Refining a nanobody against a bacterial HTH arsR-type domain-containing protein

The target, an HTH arsR-type domain-containing protein: MTIEQLAASDEQRVRIFKALADPTRLQIIRTLKGSRTELNCGEIGERCEASKSNASYHFRTLREAGLILVRKEAQTKYIQLHYETFDTYLPGFLDSL

The starting nanobody: EVQLLESGGGLVQPGGSLRLSCAASGFTFSRAALSWVRQAPGKGPEWVSGIQGRKDITYYADSVKGRFTISRDNSKNTLYLQMNSLRAEDTAVYYCAKPDPGYGADFEFAYRGQGTLVTVSS

Predicted structure:
Amino acid sequence: MTIEQLAASDEQRVRIFKALADPTRLQIIRTLKGSRTELNCGEIGERCEASKSNASYHFRTLREAGLILVRKEAQTKYIQLHYETFDTYLPGFLDSL
Amino acid sequence: EVQLLESGGGLVQPGGSLRLSCAASGFTFSRAALSWVRQAPGKGPEWVSGIQGRKDITYYADSVKGRFTISRDNSKNTLYLQMNSLRAEDTAVYYCAKPDPGYGADFEFAYRGQGTLVTVSS
Repeated sequence: MTIEQLAASDEQRVRIFKALADPTRLQIIRTLKGSRTELNCGEIGERCEASKSNASYHFRTLREAGLILVRKEAQTKYIQLHYETFDTYLPGFLDSL
Repeated sequence: EVQLLESGGGLVQPGGSLRLSCAASGFTFSRAALSWVRQAPGKGPEWVSGIQGRKDITYYADSVKGRFTISRDNSKNTLYLQMNSLRAEDTAVYYCAKPDPGYGADFEFAYRGQGTLVTVSS
């Protein structure tokens, strides 16, 4: 791994840690981990006691860190965990959460 | 290196069926989120169907629900799209897609193969 590849990897790790350093975002991840269905933004916001605007901020932060995948269908956004990111950068983390 | 190779496209009449395959390598297949994206002539890409990493949960765009079935065979590292009741509007180049772990986790900017052309015409 080159010096440039190490720096890019550390930037991604920092982005992930900053995204995880929030109790609401951790609860969002727990909610997604426990769900057997795809959840929309409203459902997650309600379960995590986040306002609609606060929920959007949290989802953007998680998405930009690669921790969730978002798809849009009509006017609804659906959210799922991006398990490969957790397996790559934080092996074992989801099982401990 | 992530490699994705789509196959199974062709010319079919409306109401017909096709099964697309995507041979994959260069990543842990069973843990990846994978999807099918299509691009019709002169249009932007459209997400069609996805399968969640680790879990056996599948998703579909409204335009294909009930007609298309996504599946995978982890022993063959192959993703499938069974397309039934095909319509003219399903004509497109079909790509399988894999988001990069970490940054840029968006199916629009995912790894894709060369695609396989599906033409639905009388």

Nothing here is measured: all structures and effects on binding are computed predictions.

Problem 1. The starting nanobody, numbered sequentially like the target, is the first working design. It receives P99L + D100Q in CDR3. P99 rests against target L69 and H82, while D100 only grazes that histidine. How does the interface respond?

Solution. The modelled interface holds steady, and the pair is dropped. Leucine retains the packing on target L69 but not H82, and binder Q52 gains hydrogen bonds to target Q80 and the L81 and Y83 backbone. Gains and losses may cancel.

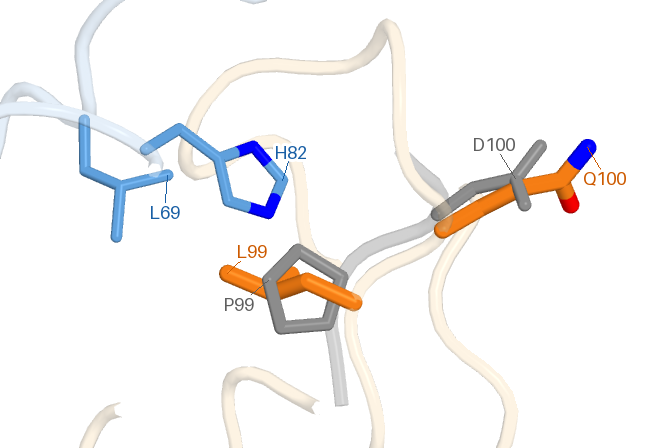
P99L + D100Q beside target L69 and H82, with old side chains gray, new ones orange and target residues blue. The close-ups each come from a single predicted structure, whose polar contacts are dashed; the text counts only contacts that most of the models share.

Problem 2. In CDR2, Q52 and R54 both lean on target Y83, and R54 forms a salt bridge with target D87. What does Q52H + R54L do?

Solution. The modelled interface is about as good as before, and neither substitution stays. Leucine gives up the salt bridge and most of the packing. Histidine perhaps compensates by hydrogen bonding to target Q80 and the L81 backbone.

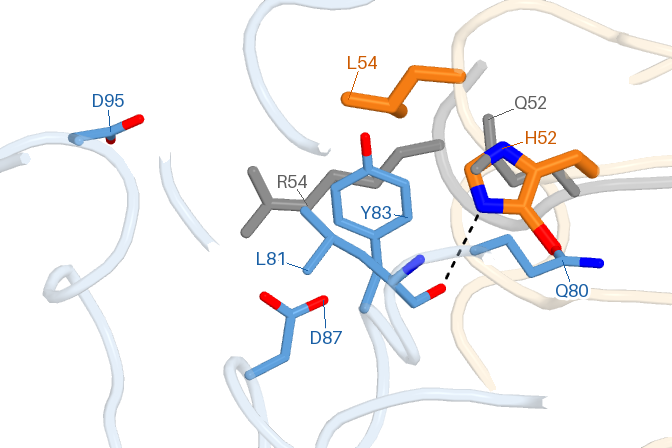
Q52H + R54L with target Q80, L81, Y83 and D87.

Problem 3. Q52R + P101N replaces the glutamine against target Y83 and a CDR3 proline against target E84. What follows?

Solution. The modelled interface deteriorates, so the pair is discarded. Arginine lies against target Q80 and Y83, and asparagine hydrogen bonds to target E84. These contacts do not explain the decline, though confining a charge or losing proline's rigidity could be costly.

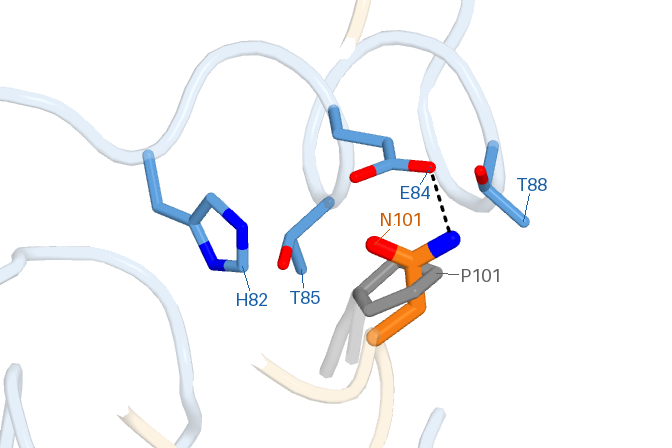
P101N near target H82, E84, T85 and T88.

Problem 4. Q52K + Y59R puts positive charges into CDR2, where Q52 meets target Y83 and Y59 meets target E38 and Q80. How does the design fare?

Solution. The modelled interface deteriorates sharply, and the pair is rejected. No reliable binding arrangement emerges. Together with round 3, this suggests that position 52 takes positive charge poorly, although losing the tyrosine ring may also matter.

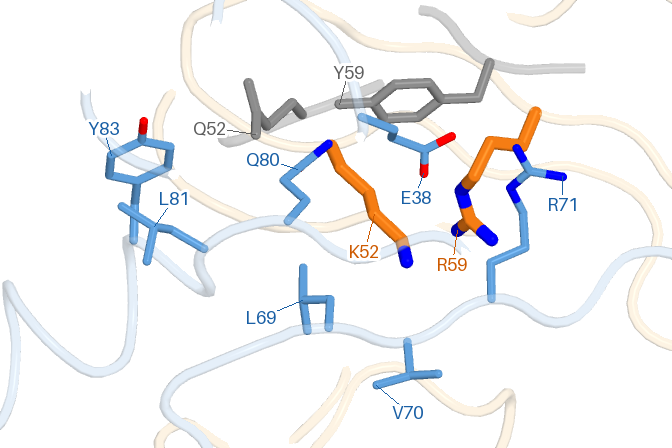
Q52K + Y59R with target E38, L69, Q80 and Y83.

Problem 5. In CDR1, F27 brushes target E84 and R31 forms a salt bridge with target D87. What comes of F27L + R31H?

Solution. Little changes in the modelled interface, and the working design stands. Leucine has no lasting contact, while histidine sits against target D87 and hydrogen bonds to it. A polar contact apparently can stand in for this salt bridge.

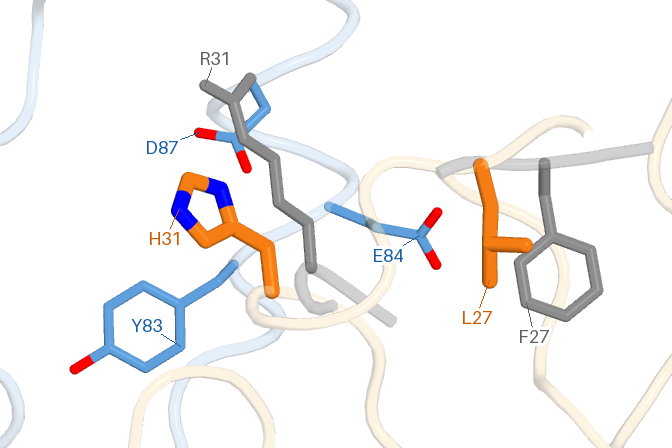
F27L + R31H near target Y83, E84 and D87.

Problem 6. P99H + A105V alters CDR3, where P99 contacts target L69 and H82 and A105 skims target G66, I68, L69 and H82. What is the effect?

Solution. The modelled interface stays level, and the pair is left behind. Histidine keeps contact with target L69, and valine just reaches target V70. Binder K98 loses its salt bridge to target E84, possibly offset by new hydrogen bonds from binder R31 and Q52 to target T88 and Q80, respectively.

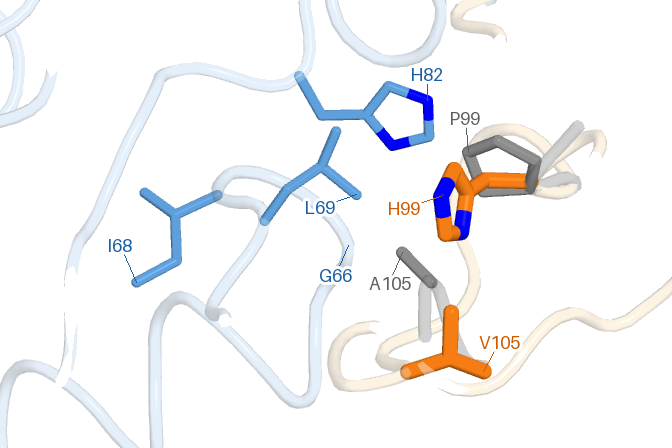
P99H + A105V beside target G66, I68, L69 and H82.

Problem 7. A32 in CDR1 scarcely reaches target E84, and the backbone of G102 in CDR3 hydrogen bonds to target T85. What happens with A32R + G102Y?

Solution. On balance the modelled interface is unchanged, and neither substitution is kept. The nanobody shifts, with arginine forming a salt bridge to target E84. Tyrosine trades the backbone bond for a hydrogen bond to target Q12 and packing against E64 and G66, seemingly an even exchange overall.

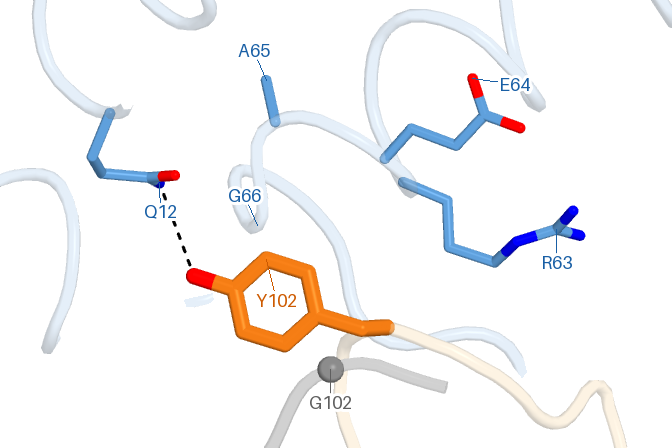
G102Y near target Q12, E64 and G66, with the old binder laid onto the new pose.

Problem 8. A32R + G53M enlarges the alanine near target E84 and a CDR2 glycine that grazes target Y83. How does this combination do?

Solution. Here the modelled interface deteriorates, and the pair goes no further. Arginine again bridges to target E84, but methionine finds no stable partner. Since round 7 tolerates A32R, suspicion falls on G53M, as the loop may need glycine's flexibility.

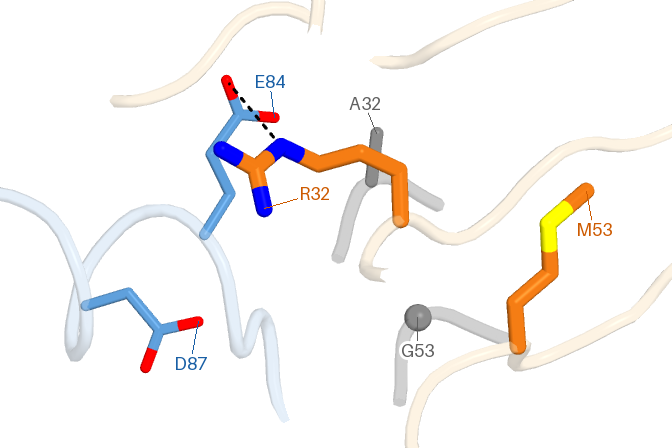
A32R + G53M with target E84 and D87.

Problem 9. Y103Q + F109G removes aromatic rings from CDR3. Y103 lies against target Q12, and F109 has no consistent target contact. What results?

Solution. The modelled interface improves, and both substitutions enter the working design. Glutamine only skims target Q12, R63, E64 and G66, but binder F107 now rests on target R71. Shedding bulk may let the loop settle, though neither substitution can be credited alone.

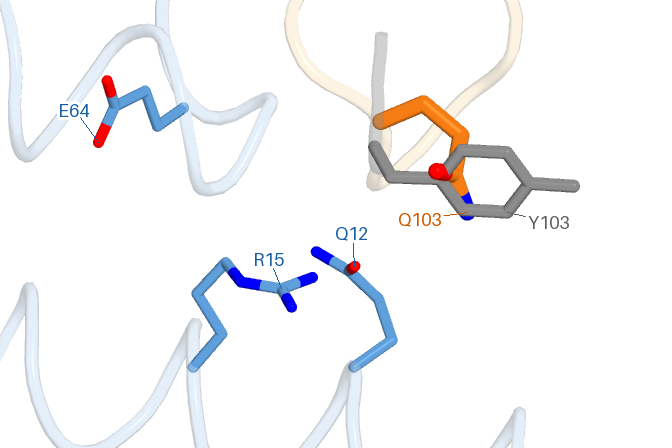
Y103Q near target Q12, R15 and E64.

Problem 10. In the working design, Q52 now hydrogen bonds to target Q80 and the L81 and Y83 backbone, while F107 meets target R71. What does Q52N + F107W bring?

Solution. The modelled interface neither improves nor deteriorates, so the pair is set aside. The shorter asparagine keeps the bonds to target Q80 and L81, and tryptophan leans on target L69 instead of R71. Similar chemistry probably makes both adequate replacements.

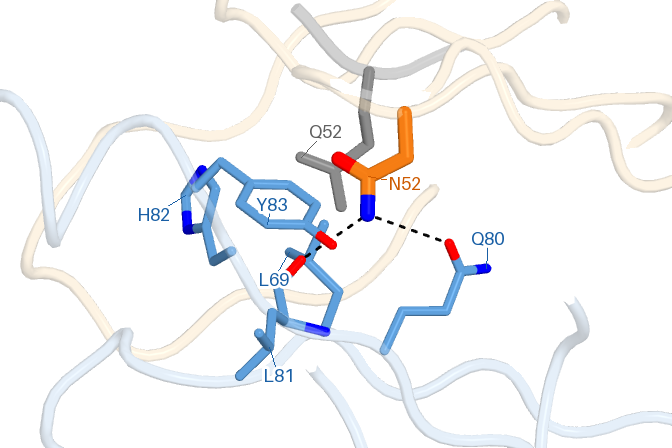
Q52N beside target Q80, L81 and Y83.

Problem 11. Q52H + K98H changes that same hydrogen-bonding glutamine and the CDR3 lysine paired with target E84. How do the histidines fare?

Solution. They are not kept, because the modelled interface deteriorates. H52 bonds to target Q80 but loses the backbone bonds, and H98 reduces the salt bridge to a hydrogen bond. Rounds 2 and 6 tolerate Q52H and loss of that bridge, respectively, so the cost may lie in combining them.

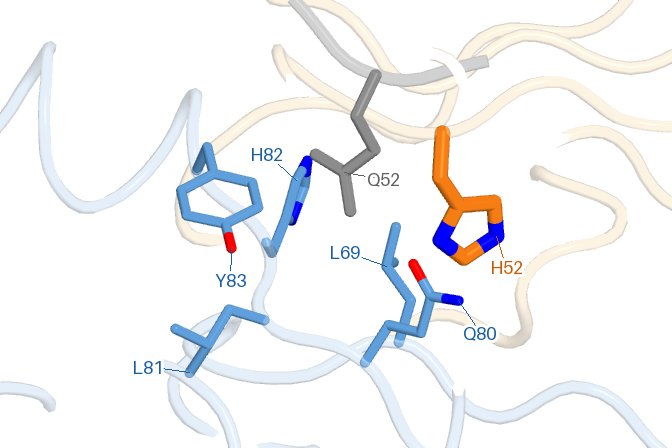
Q52H with target Q80, L81 and Y83.

Problem 12. Q52N + G102T shortens the glutamine bonded to target Q80, L81 and Y83, and replaces the glycine whose backbone now bonds to target Q12 and T85. What happens?

Solution. The result is a comparable modelled interface, and the working design is retained. Asparagine behaves as in round 10, while threonine loses glycine's bonds. A new backbone hydrogen bond between binder F107 and target V70 may make up the difference.

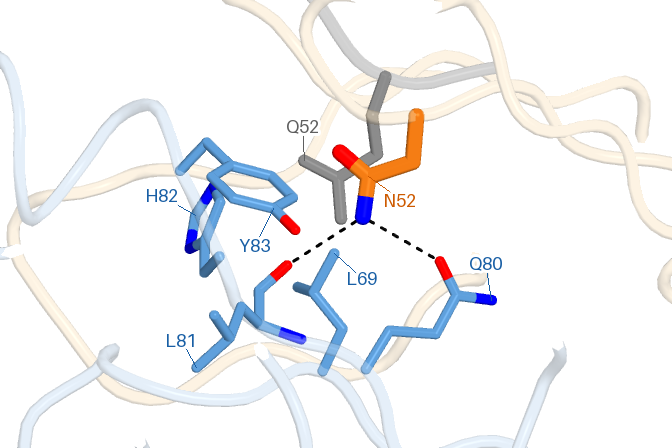
Q52N near target L69, Q80, L81 and Y83.

Problem 13. D100L + E108G removes acidic side chains from CDR3. D100 grazes target H82, and E108 has no regular partner on the target. Does it matter?

Solution. It does: the modelled interface improves, and both substitutions are carried forward. Neither new residue adds a contact. Binder F107 gains the backbone bond to target V70 while leaving R71, and binder G102 loses its bond to target Q12. Less negative charge may suit a site bearing target E64 and E84, or the loop may simply bend more favorably.

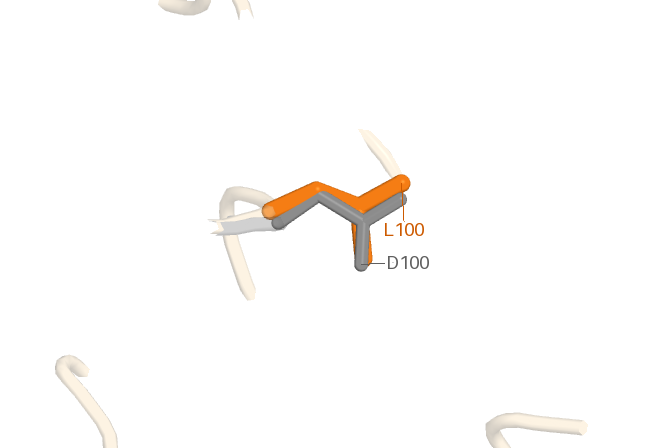
D100L, with no target residue close enough to draw.

Problem 14. A32 lightly touches target E84, and Q103 skims target Q12 and the stretch from R63 to G66. What does A32S + Q103F do?

Solution. The modelled interface deteriorates, leaving the working design as it is. Serine hydrogen bonds to target E84, but phenylalanine gains no packing, and binder G104 loses a backbone hydrogen bond that the working design makes with target E64. A ring at 103 may disturb the loop, consistent with round 9.

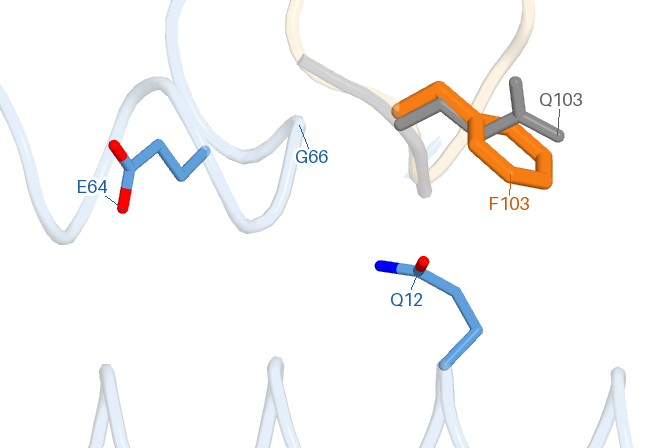
Q103F beside target Q12, E64 and G66.

Problem 15. Neither T28 in CDR1 nor I57 in CDR2 makes sustained target contact in the working design. What comes of T28I + I57G?

Solution. With this pair the modelled interface improves, and the working design adopts both. The new residues also lack stable contacts, but binder K55 gains a hydrogen bond to the target S35 backbone and packing against target Y83. Nearby glycine might let CDR2 adjust, although its effect is not isolated.

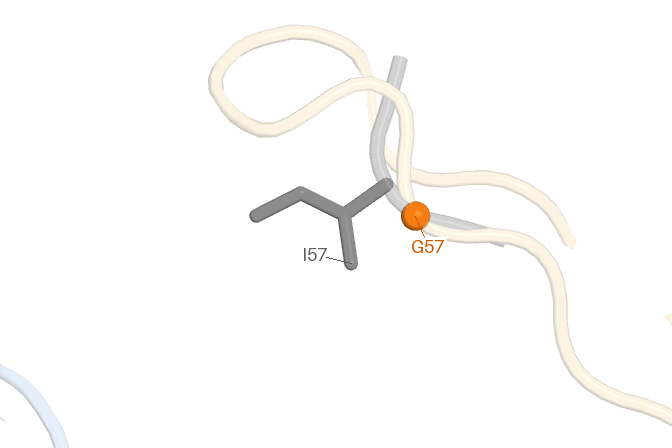
I57G, with no target residue near enough to show.

Problem 16. In CDR3, K98 forms a salt bridge with target E84, and D106 now forms one with target R63. How does K98E + D106G turn out?

Solution. The modelled interface deteriorates severely, and the pair is discarded. The nanobody can no longer be placed with confidence. A likely reason is that both charge pairs are removed while glutamate puts a repelling charge near target E84.

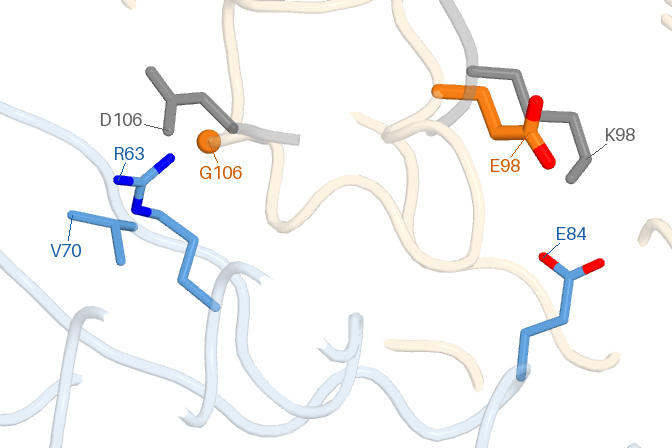
K98E + D106G with target R63, V70 and E84.

Problem 17. R31 now only brushes target E84 and D87, and Q103 still skims target Q12 and R63 through G66. What follows from R31Y + Q103T?

Solution. Neither is kept, as the modelled interface deteriorates greatly. Tyrosine settles against target E84 and D87, and threonine keeps the light contacts. However, binder Q52, K55 and Y59 lose hydrogen bonds to target L81, S35 and Q80, respectively. CDR2 may be nudged out of place, but the contacts do not fully explain so large a decline.

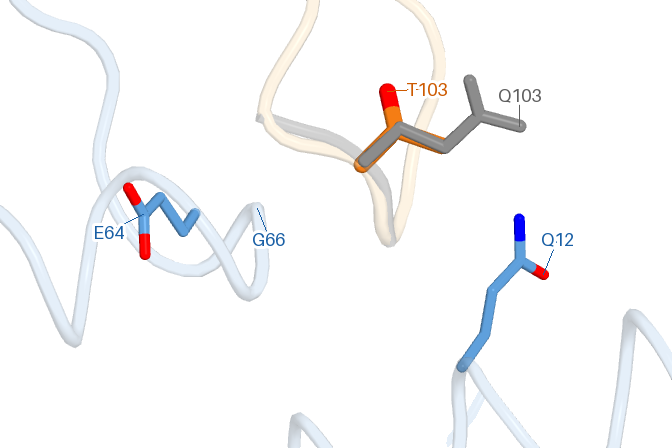
Q103T near target Q12, E64 and G66.

Problem 18. In CDR3, P101 rests on target E84, while F107 now lies against target L69 and R71 and bonds to the V70 backbone. What does P101V + F107L change?

Solution. Overall the modelled interface holds level, and the pair is not adopted. Valine also reaches target T85, and leucine keeps the backbone bond while extending its packing to target V70 and Q80. Lost hydrogen bonds from binder K55 and Y59 may offset these gains.

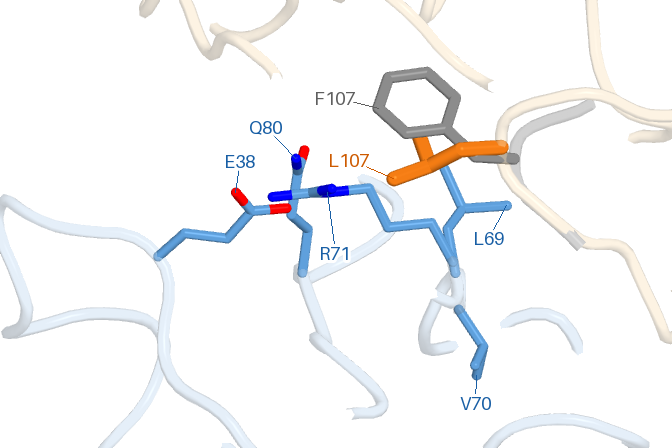
F107L among target L69, V70, R71 and Q80.

Problem 19. Q52G + K55F removes polar side chains from CDR2. Q52 bonds to target Q80, L81 and Y83, and K55 to target Y83 and the K33 and S35 backbone. What is the outcome?

Solution. The modelled interface comes out about the same, and the working design stands. Those hydrogen bonds vanish, but phenylalanine lies against target R36 and Y83, and binder Y59 trades target Q80 for bonds to T37 and the E38 backbone. The new contacts plausibly compensate.

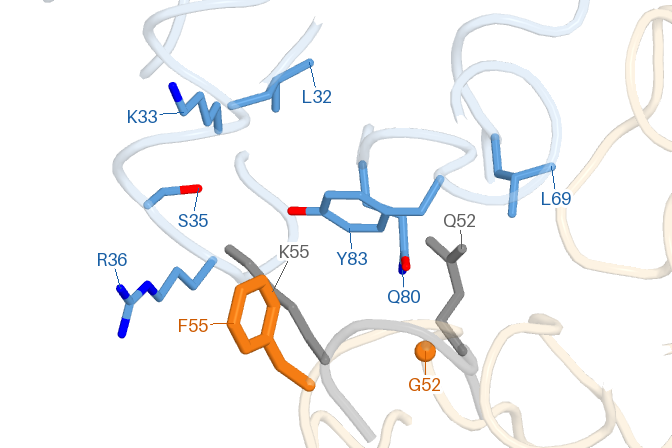
Q52G + K55F with target K33, S35, R36, Q80 and Y83.

The best design overall carries T28I + I57G + D100L + Y103Q + E108G + F109G. Its interface is confidently modelled and predicted to be far better than the starting one.

Its sequence: EVQLLESGGGLVQPGGSLRLSCAASGFIFSRAALSWVRQAPGKGPEWVSGIQGRKDGTYYADSVKGRFTISRDNSKNTLYLQMNSLRAEDTAVYYCAKPLPGQGADFGGAYRGQGTLVTVSS

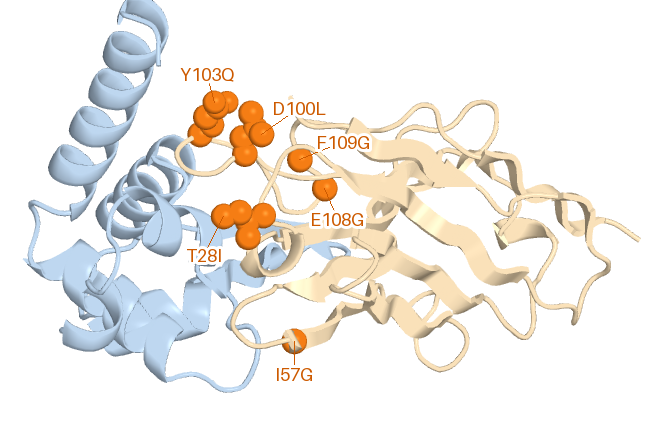
The final complex, with the target pale blue, the binder pale orange and side chains that differ from the start as orange spheres.

The predictions favor a binder whose CDR2 covers target Q80 through Y83. Binder Q52 supplies a neutral hydrogen-bonding group, Y59 a ring against target E38 and Q80, R54 a positive charge for target D87 and D95, and K55 a donor for the target K33 and S35 backbone. Positions 52, 54 and 55 accept some alternatives when other contacts arise.

In CDR3, they favor complementary charges, with K98 facing target E84 and D106 facing target R63. Nonpolar side chains fit at 99 and 107, against target L69, and at 101, against target E84. The backbone at binder 102, 104 and 107 bonds to target T85, E64 and V70, respectively.

The predicted gains come from paired substitutions around these contacts, mostly removing bulk or negative charge, with glycine at 57, 108 and 109 and glutamine at 103. Because substitutions come in pairs, individual blame is uncertain, but the predictions argue against positive charge at 52 or 59, bulk at 53, tyrosine at 31, a ring or threonine at 103, and giving up the charges at 98 and 106.